# Tuning a nanobody against a HigA family antidote protein

The surface this nanobody covers has three parts: a proline-rich loop near the target's N-terminus, a helix studded with glutamates, and a largely hydrophobic patch from later in the chain. The target is a bacterial addiction module antidote protein of the HigA family, possibly just one domain of it.

Target sequence: MVRVPKYGPPTHPGEMLFEEFLEPLKMTQVELAERLGVSYPRINELIHGKRGVTPDTALRLERLFGMEAQFWLNLQLAWDLYHVSHSPSAKVIRKIKLLPGLARGVNG

Starting nanobody (VHH): QVQLQESGGGLVQPGGSLRLSCAASGTSSFSSVVGWYRQAPGKERELVASIINDDIIRYAESVEGRFTISRDNVKNTLYLQMNSLKPEDTAMYYCRDRLLGSWGQGTQVTVSS

Predicted structure:
């Protein structure tokens, strides 16, 4: 019998923002929006996973918290890849064939 | 995908210690964003300790000074050293790779006299 770990989506950038920054600093979403110079709905939607991090938001977060924009964008990338890979598009994507002669090398 | 398996839970008396381990296997190793969560009966799952961006370590206020998160990249294992355990630390403990989205199945920690 094989135990298979539970799999789910990676951490959304909004979840990361809440868990590692807002909650420990006791910063409200209103205060965050004010400090970033963006609207409250933009922050609320980000925190609740209804909106992604854009490069603009990532750069603002870098300025405020000192965590690189790329950190936020990597989280967003992982999130987006997960959801496309588990969407109806995944079936179509898997049918795309590798061009002849573009074989991949050995991976570790 | 990475498969995660926790171990090291058990029953201990208040003031005792446990070391939890989380072994990673499958097609990849742990990412740069990992953590331990816990869920007590009737409560929501909460983050207890994390390693983010490869080297930034954070703890929930309730466990800071008592718990230590660490990793061994050679063994592909994440650890949680839990000292000075209290009854309120009683929970199912889960490891998670937060970038890859993997969760372990959990290991029970029970602290009671």
């Amino acid at each position: 019998m094989v135990r298979v770990p539970k799999y789910g989506p990676p951490t959304h950038p909004g979840e990361m923002l809440f868990e590692e920054f807002l909650e420990p600093l006791k910063m409200t979403q209103v205060e965050l929006a004010e400090r970033l110079g963006v609207s409250y709905p933009r922050i609320n939607e980000l925190i609740h996973g209804k909106r992604g991090v854009t490069p603009d938001t990532a750069l603002r977060l870098e300025r405020l918290f000192g965590m690189e924009a790329q950190f936020w964008l990597n989280l967003q990338l992982a999130w987006d890849l997960y959801h496309v890979s588990h969407s109806p598009s995944a079936k179509v994507i898997r049918k795309i064939k590798l061009l002849p002669g573009l074989a991949r090398g050995v991976n570790g | 995908q990475v498969q995660l398996q926790e171990s090291g839970g058990g029953l201990v008396q208040p003031g005792g210690s446990l070391r939890l381990s989380c072994a990673a296997s499958g097609t990849s190793s742990f990412s740069s964003v990992v953590g331990w969560y816990r869920q007590a009966p009737g409560k929501e799952r909460e983050l207890v300790a994390s390693i983010i961006n490869d080297d930034i370590i954070r703890y929930a206020e309730s466990v800071e000074g008592r718990f230590t998160i660490s990793r061994d990249n050679v063994k592909n294992t994440l650890y949680l050293q839990m000292n000075s355990l209290k009854p309120e630390d009683t929970a199912m403990y889960y490891c998670r790779d937060r970038l890859l989205g993997s969760w372990g199945q959990g290991t029970q920690v029970t602290v009671s006299s």

The structures here are modeled, so read every effect on binding as a prediction, not a measurement. Numbering runs sequentially along each chain, with no antibody scheme applied. Each step makes substitutions in the incumbent, meaning the best nanobody so far, and is compared with it.

## Around the acidic helix

Step 1 is I52L in CDR2, where the isoleucine rests against the target's E20. The variant's predicted grip on the target is looser than before. It has no reliable bound structure, so its contacts are unknown. Leucine is just as large and greasy but branches one carbon farther out, which suggests that shape matters here.

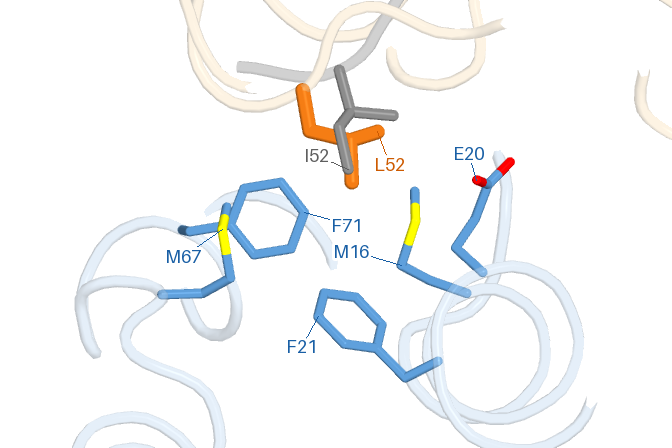
I52L near the target's E20, M67 and F71, with the old side chain gray, the new one orange and target residues blue. These views use one predicted model apiece and draw its polar contacts as dashes; the text goes by what most predictions agree on, which may be fewer bonds.

Step 2, I52T, replaces the same isoleucine beside target E20. The computed verdict is sharply reduced binding, again without a dependable placement. Threonine keeps the beta branch but is smaller and more polar, so the site probably needs hydrophobic bulk as well as shape.

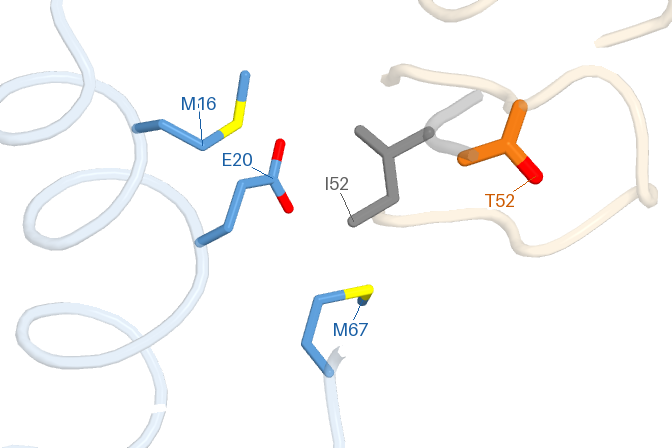
I52T overlaid on the incumbent's pose, near target M16, E20 and M67.

Step 3 is R98L in CDR3. This arginine forms salt bridges with the target's E19 and E20, leans on M16, and shares a backbone hydrogen bond with T11. Relative to the incumbent, R98L makes the predicted interaction much weaker. No trustworthy complex emerges. Leucine could plausibly cover a methionine, but it offers the glutamates no countercharge.

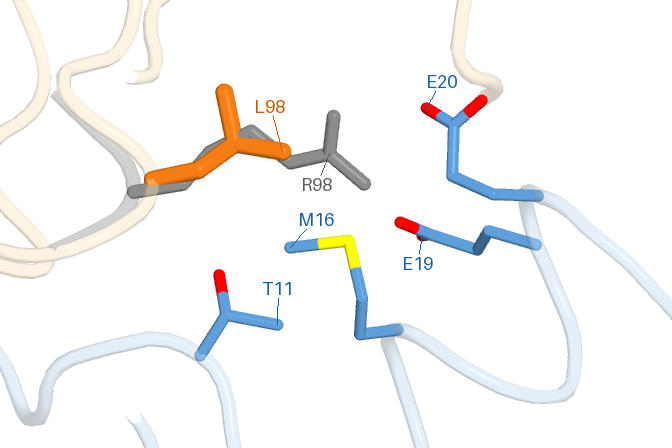
R98L overlaid on the incumbent's pose, with target T11, M16, E19 and E20.

Step 4 puts valine in place of that arginine bridging target E19 and E20. For R98V, modeled binding is far lower, and the pose is unresolved. Both hydrophobic replacements can in principle make the backbone bond, so the likely loss is arginine's reach and charge.

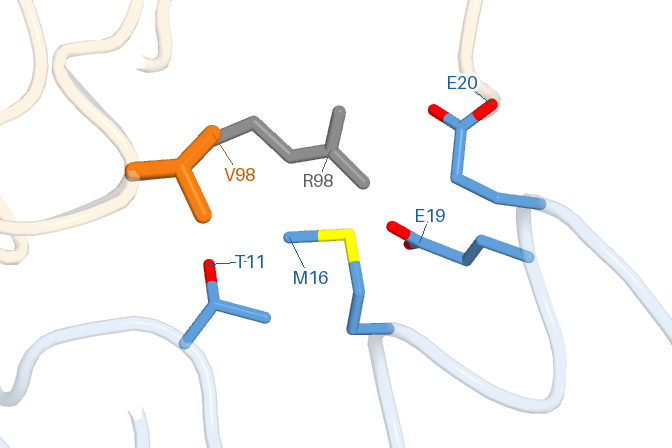
R98V superimposed on the incumbent's pose, beside target T11, M16, E19 and E20.

Step 5 is R96N, also in CDR3. The arginine pairs with the target's E15 and hydrogen-bonds to T11 and the backbone of P9. Judged against the incumbent, the variant's predicted hold is much looser, with no credible docking. Short, polar asparagine may be unable either to reach those partners or to offer much nonpolar surface instead.

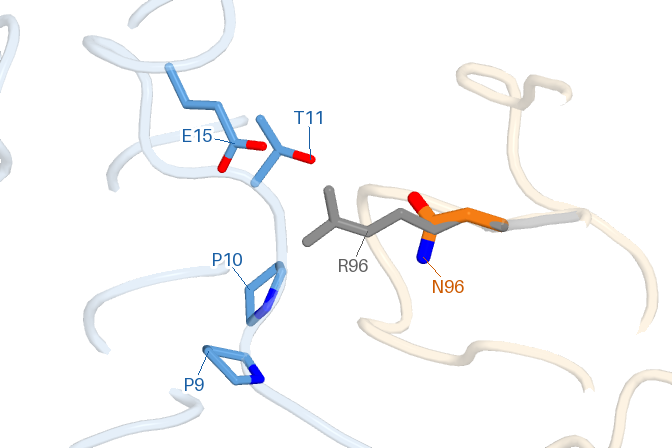
R96N laid onto the incumbent's pose, near target P9, P10, T11 and E15.

## The edges of the interface

Step 6, S102R, changes a CDR3 serine lying against the target's Y7. The variant's modeled grip is far looser than before, and its position on the target is uncertain. A large cation may crowd the loop here or sit badly near the target's K6.

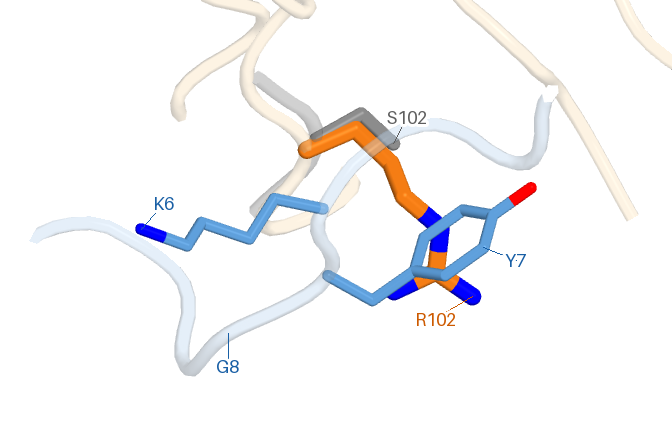
S102R overlaid on the incumbent's pose, alongside target K6, Y7 and G8.

Step 7 is R58K in CDR2, where the arginine hydrogen-bonds to the backbone of target E20. The predicted verdict is greatly reduced binding. There is no reliable structure to inspect, but positive charge alone evidently does not satisfy this position. Lysine's narrow, flexible chain may fit the surface less well.

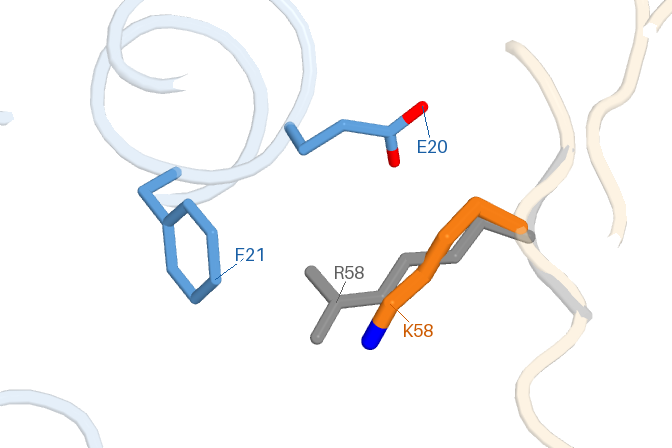
R58K superimposed on the incumbent's pose, next to target E20 and F21.

Step 8 is F30M in CDR1, at a phenylalanine with no consistent target contact. Relative to the incumbent, it makes the computed interaction stronger, and F30M is carried forward. The methionine makes no consistent contact either. Elsewhere, the binder's Y37 settles against target E19, while its N53 loses contacts with M67, E68 and F71. The effect may be indirect, through loop shape, but the contacts don't explain it.

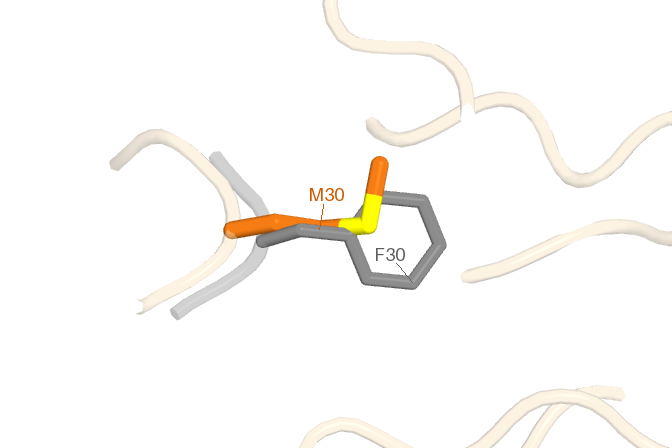
F30M in close-up, with no target residue near enough to draw.

Step 9, S102G, revisits the serine against target Y7. Predicted binding is about steady, so the F30M design remains the incumbent. The glycine makes a backbone hydrogen bond with target G8, while the binder's G101 and W103 lose theirs to G8 and K6. Along with smaller shifts elsewhere, this looks like an even trade. The serine side chain seems dispensable.

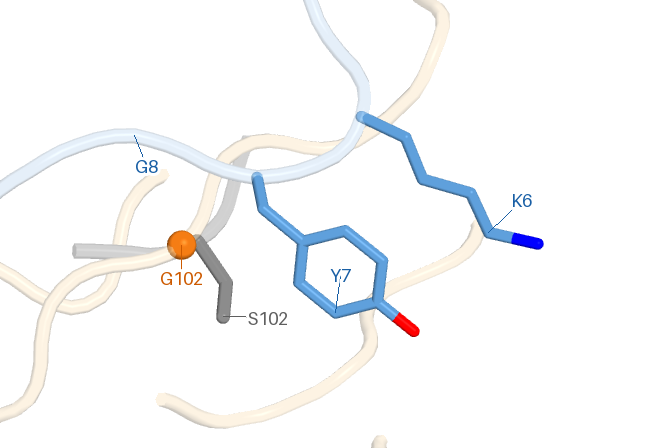
S102G beside the target's K6, Y7 and G8.

## CDR3 along the N-terminal loop

Step 10 is G101T, at a glycine whose backbone hydrogen-bonds to that of target G8. Judged against the incumbent, the variant's predicted hold is far looser, with no well-defined complex. Where two backbones run this close, a branched side chain may not fit.

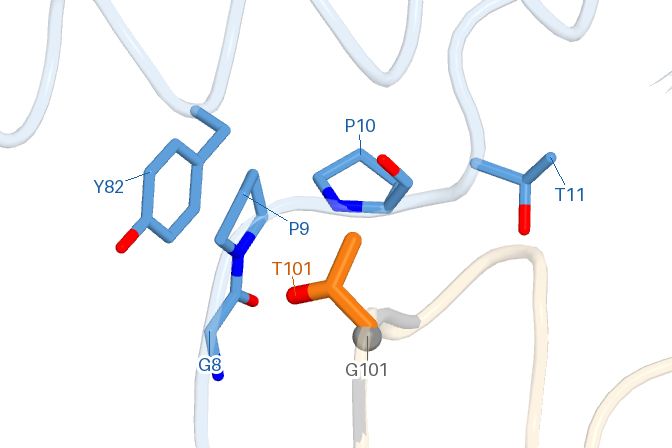
G101T overlaid on the incumbent's pose, near target G8, P9, P10 and Y82.

Step 11, G101L, swaps the same glycine opposite target G8. Its computed grip is much looser than before, and it too lacks a reliable pose. Polar and hydrophobic replacements fare alike, pointing to limited room or to a backbone conformation that favors glycine.

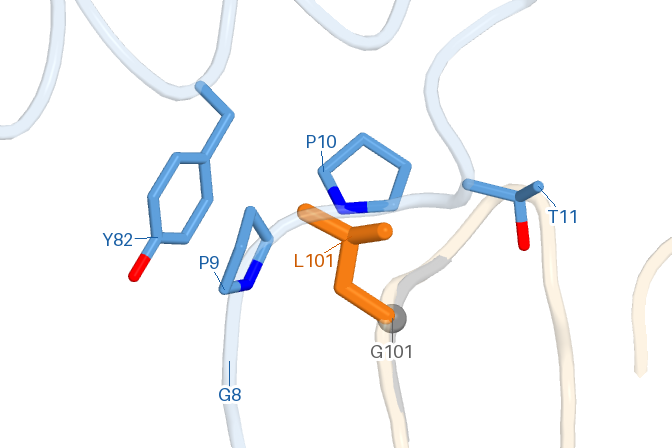
G101L laid onto the incumbent's pose, near target G8, P9, P10 and Y82.

Step 12 is L100T, at a leucine that only grazes target G8. The modeled verdict is reduced binding. Threonine brushes G8 and P10, while the binder's R58 gains contact with target E20 and its R96 a hydrogen bond to the P9 backbone. Those gains don't account for a decline. Perhaps leucine helps support CDR3 itself.

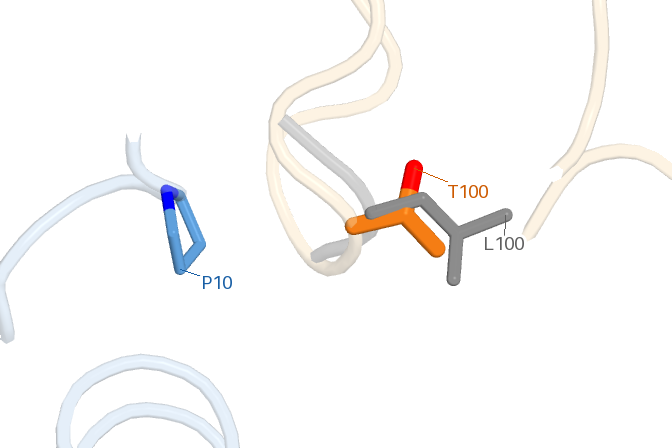
L100T next to the target's P10.

## The hydrophobic patch and its neighbors

Step 13 combines I52L+N53G+L100E. In the incumbent, I52 sits against the target's E20, M67 and F71, N53 skims M67 and F71, and L100 skims G8. Relative to that design, the predicted interaction is much weaker, and no convincing pose is found. I52L was unfavorable alone, glycine may loosen CDR2, and glutamate brings negative charge toward an already acidic site. Their shares cannot be separated.

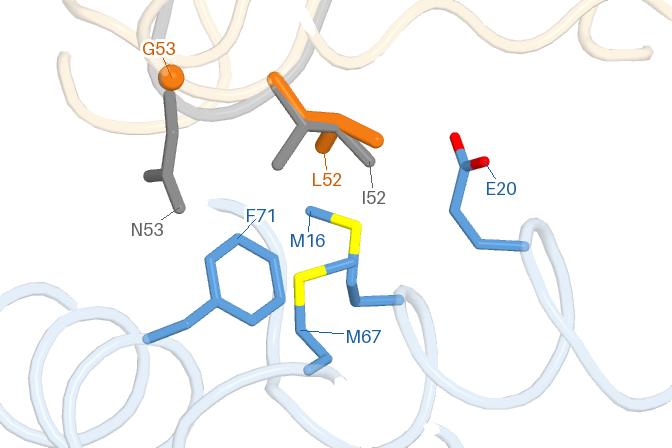
I52L and N53G overlaid on the incumbent's pose, with target M16, E20, M67 and F71.

Step 14 is S50F+I52Q+R58Q. All three old residues touch target E20: S50 by a hydrogen bond, I52 by nonpolar contact that extends to M67 and F71, and R58 by a salt bridge and a hydrogen bond to its backbone. R58 also meets target F21. For this combination, computed binding is far lower, with no dependable structure. Changing so much around E20 at once probably disrupts that site, though no single substitution can be blamed.

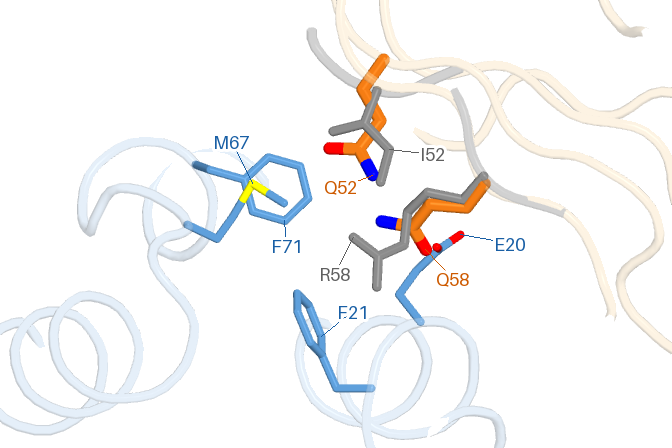
I52Q and R58Q superimposed on the incumbent's pose, with target E20, F21, M67 and F71.

Step 15 is L99M, at a CDR3 leucine nestled against the target's L75 and A78. Judged against the incumbent, the predicted hold is much looser. Methionine keeps L75 and reaches N74 but loses A78. The binder gains contacts with target M16, M67 and E68, yet its Y37 lets go of E19 and its R96 loses the hydrogen bond to T11. The unbranched side chain may seat the whole nanobody differently.

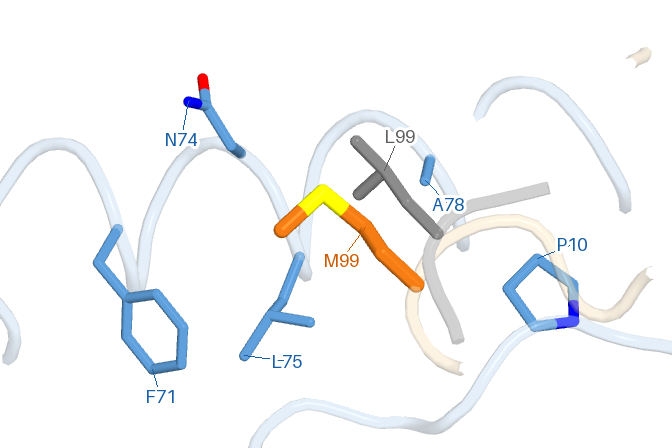
L99M among the target's P10, F71, N74, L75 and A78.

## The two flanks of the acidic helix

Step 16 is I56R+R96M+S102G. Beforehand, I56 in CDR2 touches the target's M67, R96 bonds with T11 and E15, and S102 lies against Y7. The variant's predicted grip is tighter than before, and all three substitutions join F30M in the incumbent.

R56 now lies across target F21 as well as M67, M96 rests on P10, and G102 lightly brushes K6 and G8. The binder's R58 gains target P24, while contacts with V4, T11 and A78 are lost elsewhere. Arginine's long stem suits a hydrophobic patch beside acids, and methionine suits a proline ring, which may be what asparagine lacked at 96. S102G alone was neutral, but credit within this trio cannot be assigned.

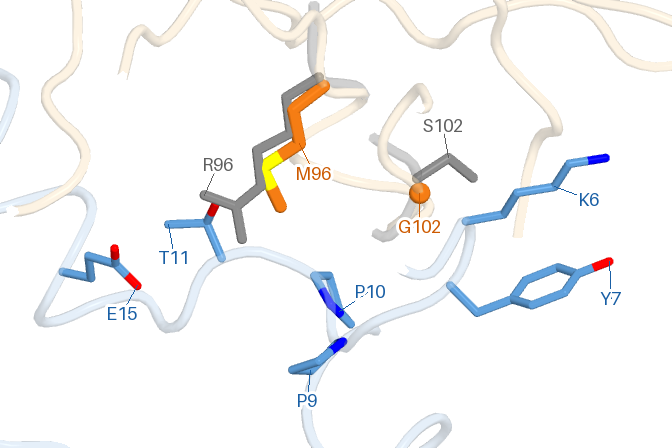
R96M and S102G near the target's K6, Y7, P9, P10, T11 and E15.

Step 17 is R56Q+R58E+G101R. R56 covers target F21 and M67, R58 pairs with E20 and touches P24, and G101 sits lightly along G8, P9 and P10. The computed verdict is sharply reduced binding, without a trustworthy pose. Possible causes include a lost cation at 56, an acid facing target E20, and bulk at 101, but the step isolates none of them.

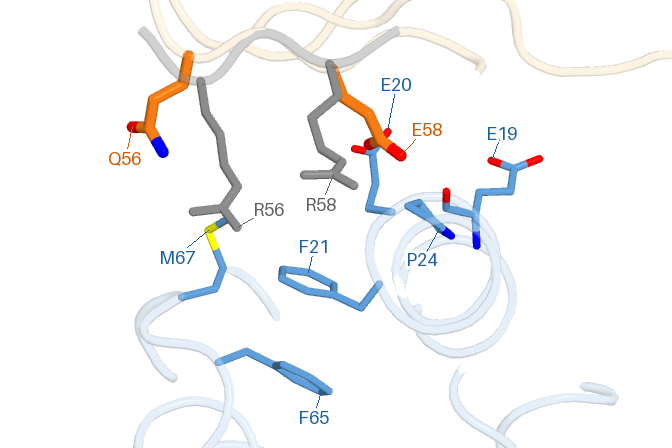
R56Q and R58E overlaid on the incumbent's pose, near target E19, E20, F21, P24 and M67.

Step 18 is R58L, at the arginine that lies against target E20 and P24 and forms a salt bridge with E20. Relative to the incumbent, it makes the predicted interaction stronger, and it is kept. Leucine gives up the salt bridge but retains both nonpolar contacts. The binder's R56 now hydrogen-bonds to the E20 backbone, and its R45 and Q105 pick up target V4 and K6.

With R56 available to serve E20, position 58 plausibly does better as a compact hydrophobic cover for P24. Leucine was not tested without R56, so the benefit may depend on it.

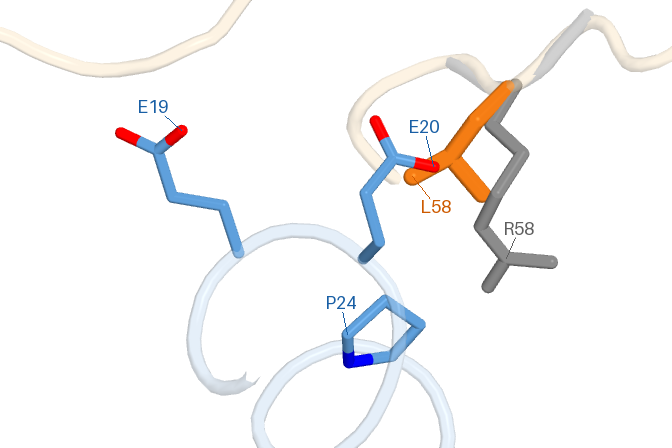
R58L beside the target's E19, E20 and P24.

## What this surface wants

The best design overall carries F30M+I56R+R58L+R96M+S102G. It is predicted to bind far better than the starting nanobody, with moderate confidence in the modeled interface.

Final nanobody: QVQLQESGGGLVQPGGSLRLSCAASGTSSMSSVVGWYRQAPGKERELVASIINDDRILYAESVEGRFTISRDNVKNTLYLQMNSLKPEDTAMYYCMDRLLGGWGQGTQVTVSS

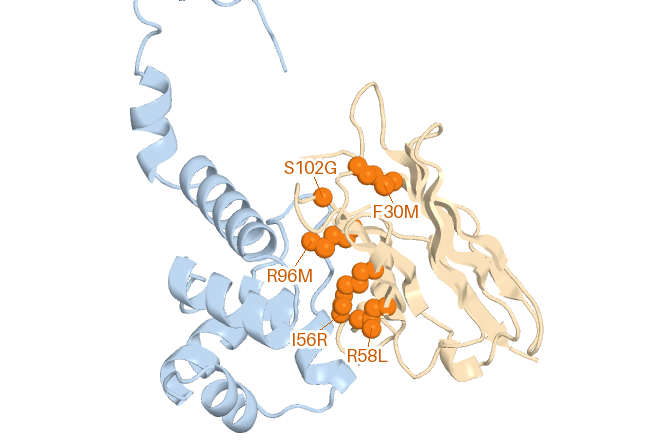
The whole final complex, with the target pale blue, the binder pale orange and side chains that differ from the start as orange spheres.

At the target's acidic helix, the predictions favor well-placed arginines. The binder's R98 pairs with E19 and E20, R56 with E20, and framework R45 with E15, supported by hydrogen bonds from Y37 to E19 and from S50 to E20. Of these, only R98 is tested by single substitutions.

Around that charged center they favor hydrophobic side chains of the right shape: isoleucine at 52 against target E20 and F71, leucine at 99 against L75, and leucine at 58 against P24. Methionine at 96 covers P10, though its own contribution is unproven. Away from steady contact, methionine at 30 and leucine at 100 are preferred for unclear reasons.

Along the target's N-terminal loop, the predictions favor leaving room, with glycine at 101 and glycine or serine at 102, while the binder's W103 lies along V4, P5 and K6. They argue against side chains at 101, arginine at 102, short polar residues at 52 or 96, and hydrophobic replacements at 98. Be wary of conservative swaps too, since I52L, R58K and L99M all lower predicted binding.